The target is the Fe-S cluster assembly iron-binding protein IscA, from Bacillota.

Target sequence: MATLTITDKALEYIKSHGKPVYLELFQVISCCIDIRESPSVRLGQPHDPHNYSCEEIQGIMVYIPHELPAIPLTITLSNFLGFKKLVIEGWSLA

Starting binder: SLYFVKEVVRKHLKNFSEKQVETVIRITMRIVETRDNDPELYREALEELRNEAEKMSRRARKAWVMVLRRVYKRQGWQADIRLKDGDDDNN

Every structure and binding outcome here is computed, and none is measured in an experiment.

Q: What does R35K+V65F do to the starting binder?

A: Predicted binding is weaker, so the start remains the parent sequence. Binder R35, on helix 2, forms a salt bridge with target E37, and binder V65, on helix 4, rests against target I33. Lysine keeps the charge with less reach, while phenylalanine adds bulk. The variant cannot be placed reliably on the target, and either swap could be responsible.

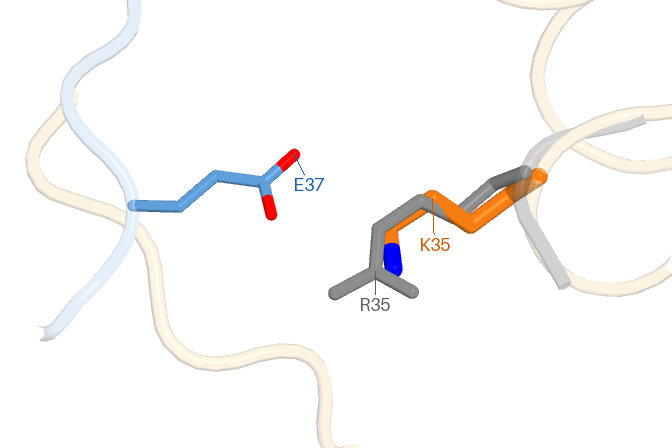
R35K near target E37, with the old side chain in gray, the new one in orange and the target in blue. In every panel, a dashed line is a polar contact in that particular model; the text goes by what most predictions agree on, which may be fewer bonds.

Q: How does L68F+A79E+I81V fare?

A: The calculation strongly disfavors it, and it is dropped. In the binder's strand, A79 meets target E37 and I81 meets target I35, while L68 on helix 4 grazes target I33 and I35. No convincing complex emerges after the swaps. Repulsion between the new glutamate and target E37 is one possible cause.

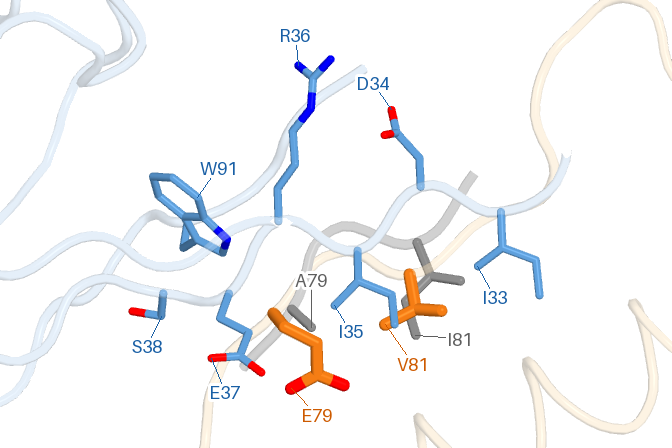
A79E and I81V beside target residues I33 through S38 and W91.

Q: What about D87Y?

A: Predicted affinity is essentially unchanged. Binder D87, in the tail loop, has no lasting partner, whereas tyrosine lies against target C31 and C32. The added contact brings no clear benefit, and the swap is not kept.

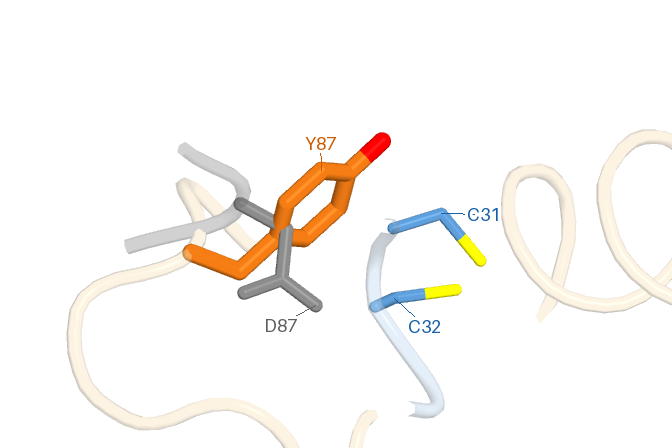
D87Y with target C31 and C32.

Q: What happens with L46M?

A: Predicted binding is stronger, and this becomes the parent sequence. On binder helix 3, leucine only brushes target V28 and I35. Methionine settles against both and reaches F26, suggesting that its longer, flexible chain fits this hydrophobic patch better. Elsewhere, binder K84 gains a salt bridge with target D34, while binder Y72 loses touch with target I35.

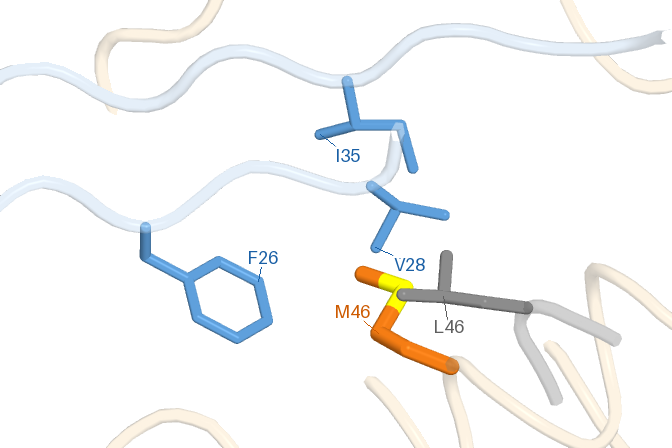
L46M among target F26, V28 and I35.

Q: How does the model respond to A79K+R82E+K84Q?

A: It rates the variant much less likely to bind, so the parent sequence stands. Binder R82 and K84 make backbone hydrogen bonds with target D34 and C32, respectively, and binder A79 touches target E37. The variant has no dependable placement. Removing K84's charge while adding an acid near target D34 may be costly, though no swap is isolated.

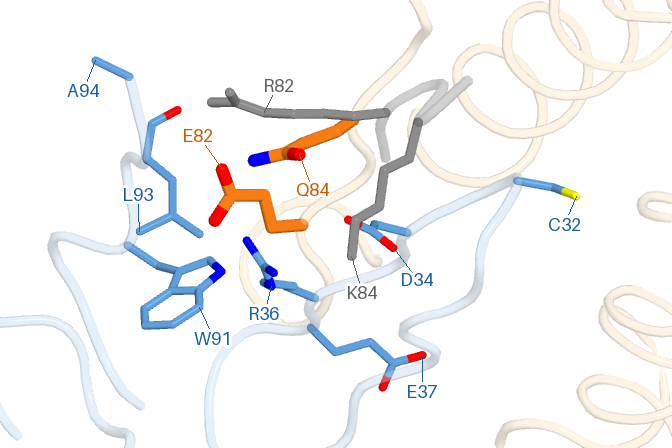
K84Q and R82E overlaid on the parent complex, near target C32, D34, R36 and L93.

Q: Does Q78M make a difference?

A: Predicted affinity is lower, and glutamine stays. This binder loop position keeps its backbone hydrogen bond to target S38 with either side chain, so the contacts do not explain the drop.

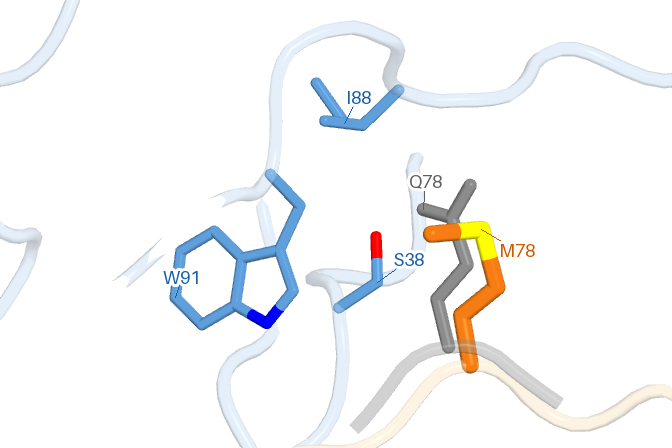
Q78M with target S38, I88 and W91.

Q: What comes of R35F+D80F?

A: The pair is disfavored by the calculation and set aside. Binder F35 cannot form the salt bridge to target E37. In the binder's strand, F80 keeps the backbone bond to target R36 and the contact with L93, and adds S92. Target D34 also changes salt-bridge partners, from binder K84 to R82. The lost charge at binder position 35 is a plausible contributor.

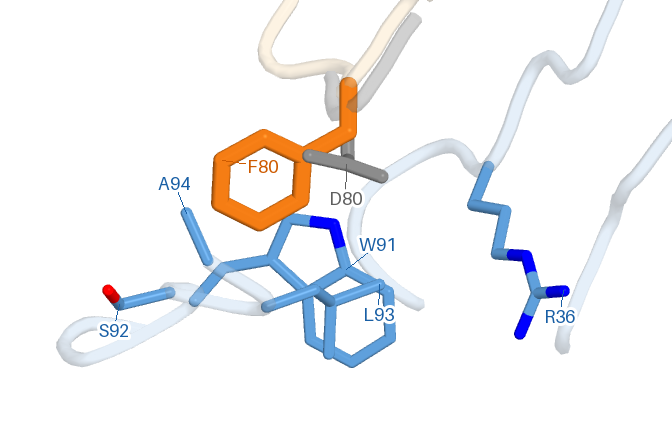
D80F beside target R36, S92 and L93.

Q: Where does R43M+R50K+L68P lead?

A: To higher predicted affinity, and all three swaps enter the parent sequence. On binder helix 3, M43 touches target F26 as arginine did, and K50 adds target V28 to the existing S30 contact. On helix 4, P68 gives up leucine's faint contact with target I35. Target I33 now meets binder W64 instead of A53 and V65. Proline often bends helices and might cause this shift, but this trial cannot divide the credit.

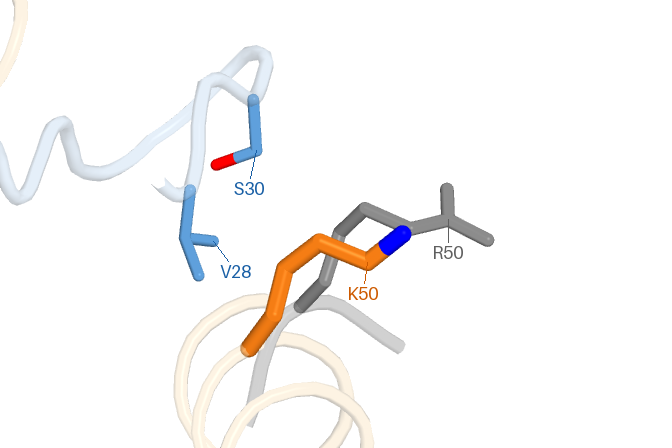
R50K next to target V28 and S30.

Q: What is the effect of D80F+L83G?

A: Predicted binding is far weaker, and neither swap is kept. Binder D80 pairs with the backbone of target R36 and touches L93, while binder L83 skims target C32. The model finds no trustworthy arrangement for the variant. Glycine could loosen the strand, or phenylalanine could fit poorly.

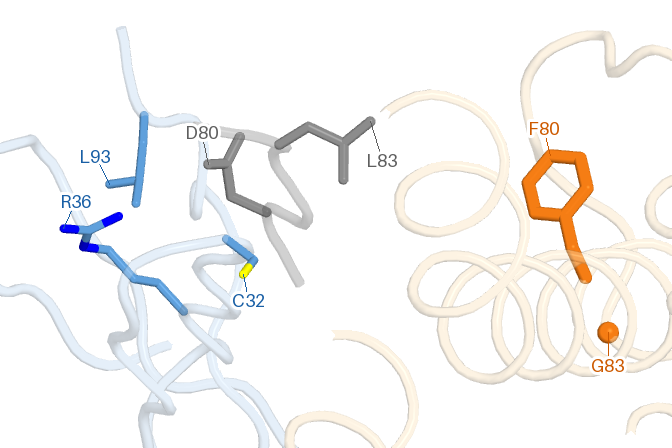
D80F and L83G overlaid on the parent complex, with target C32, R36 and L93.

Q: How about M46L+Q78K+D80A?

A: By the model, this variant is less likely to bind, so it is discarded. Binder L46 loses target F26, consistent with the earlier gain from methionine. Binder K78 retains the backbone bond to target S38 but lacks glutamine's contact with W91 and hydrogen bond to the I88 backbone. Binder A80 preserves aspartate's contacts, so the other swaps are the likelier suspects.

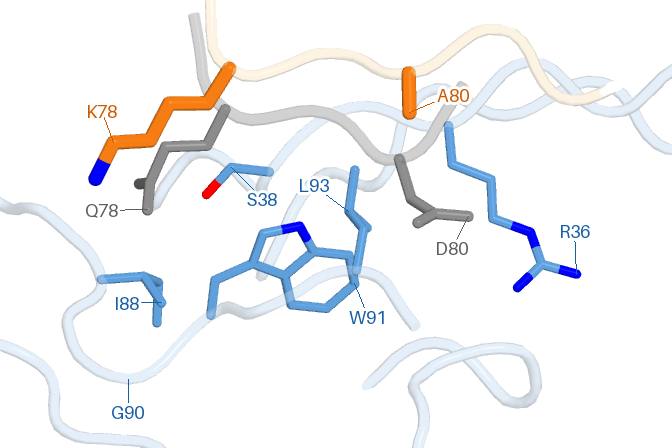
Q78K and D80A near target R36, S38, I88, W91 and L93.

Q: What does A79G+D80V+L83I bring?

A: Much lower predicted affinity, leaving the parent sequence as it is. Along the binder's strand, G79 has little hold on target E37, and V80 loses target L93 while keeping its backbone bond to R36. Binder I83 gains target I33. Thinner packing and a more flexible strand may outweigh that gain.

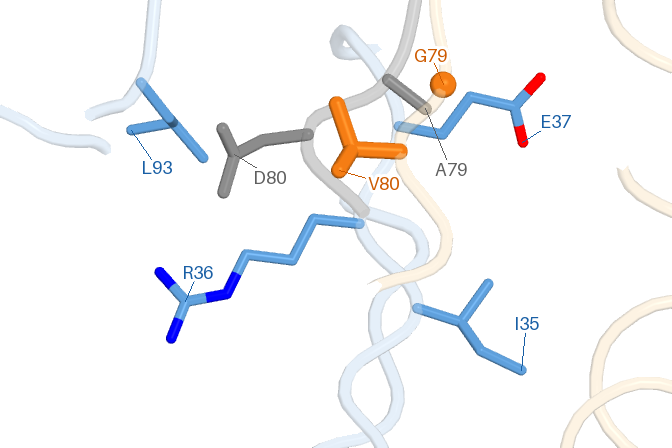
D80V and A79G alongside target I35, R36, E37 and L93.

Q: What does R35F do on its own?

A: It is heavily disfavored by the calculation, and arginine stays. An uncharged ring replaces the binder's salt-bridge partner for target E37, and no reliable complex is predicted. This supports a role for the charge pair, although the earlier parent sequence still docked when given R35F+D80F.

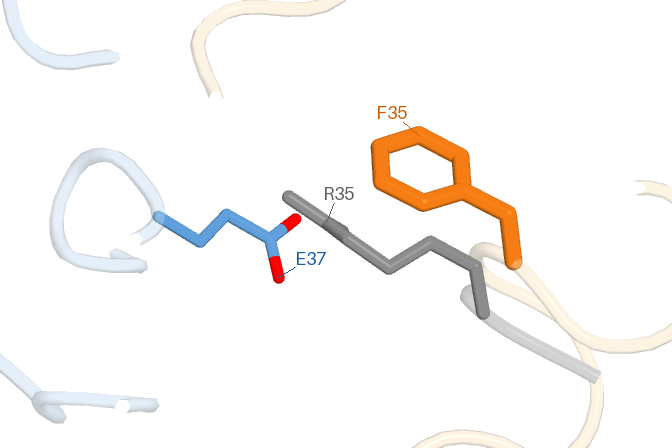
R35F near target E37.

Q: What follows from the reversal P68L?

A: Predicted binding becomes much weaker, so proline is retained. Binder L68 makes glancing contact with target I33 and I35, where proline has no steady partner. Meanwhile, binder K50 loses target V28 and S30, and binder Y42 and M43 pick up V28. Proline therefore seems to help indirectly, perhaps by setting how the helices sit.

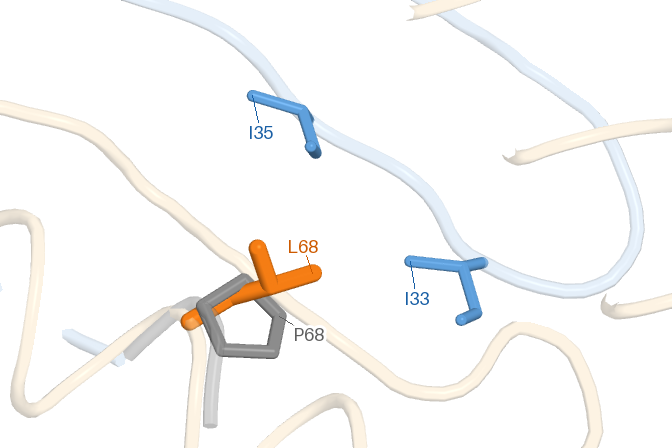
P68L near target I33 and I35, with the earlier binder overlaid on the new complex.

Q: And D80F alone?

A: The model makes binding far less likely, and the swap is rejected. Binder D80 normally lies by target R36 and L93, but this variant has no well-defined position. The ring may be too bulky in this parent sequence. Glycine is thus not needed to explain the D80F+L83G result.

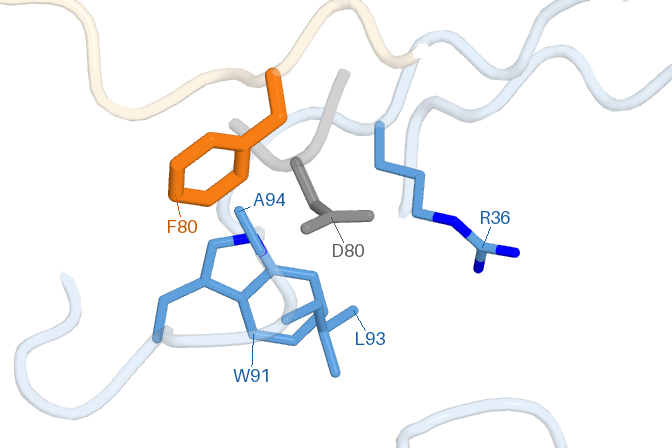
D80F with target R36, W91, L93 and A94.

Q: How does V65I turn out?

A: Predicted affinity is sharply lower, and valine remains. Binder V65 now only grazes target I33, and isoleucine makes no consistent target contact. So small a change in contacts does not explain so large an effect.

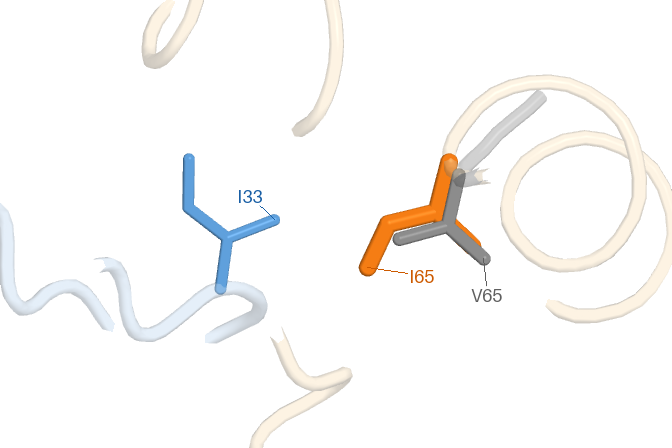
V65I near target I33.

Q: What happens with Y42H+E54K?

A: The calculation favors it, and both helix 3 swaps are kept. Like tyrosine, binder H42 lies against target F26 and hydrogen-bonds to E37. Binder K54 keeps target C32 but loses C31. Elsewhere, the backbones of binder R35 and D36 gain hydrogen bonds to target R42, and binder R35 bonds to the target S38 backbone. The smaller histidine may let this region settle closer, though neither swap is tested alone.

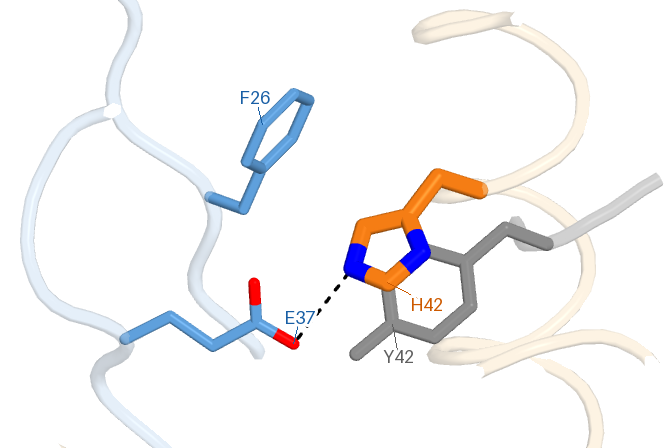
Y42H with target F26 and E37.

The best design overall carries Y42H+R43M+L46M+R50K+E54K+L68P, and its predicted binding is far stronger than that of the start.

Final sequence: SLYFVKEVVRKHLKNFSEKQVETVIRITMRIVETRDNDPELHMEAMEELKNEAKKMSRRARKAWVMVPRRVYKRQGWQADIRLKDGDDDNN

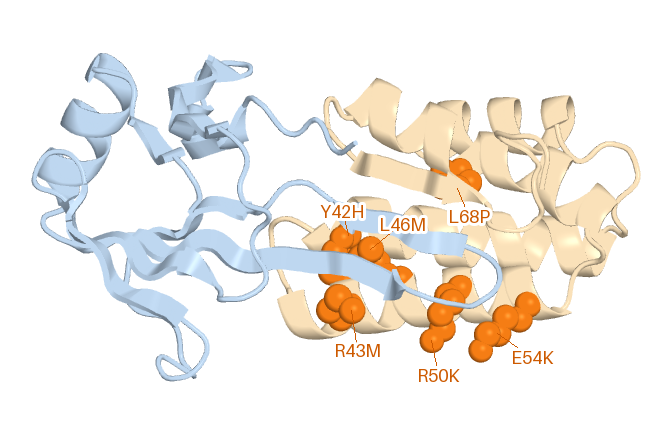
The final complex, with the target in pale blue, the binder in pale orange and the changed side chains as orange spheres.

The predictions favor a binder that pairs its backbone with the target's, joining binder Q78, D80, R82 and K84 to target S38, R36, D34 and C32. Between these sit a small A79 and hydrophobic I81 and L83. On helix 3, a flexible, nonpolar M46 covers target F26, V28 and I35, flanked by binder M43 and K50, while binder W64 covers target I33. The target's acids appear to want complementary partners: binder R35 and a hydrogen-bonding H42 for target E37, and binder K84 for target D34.

In this binder, the calculation also prefers glutamine at 78, valine at 65 and proline at 68, although the last two hardly meet the target. It disfavors phenylalanine at 35 or 80. Glycine in the strand and new acids facing target D34 or E37 also look worth avoiding, though that evidence comes only from combined swaps.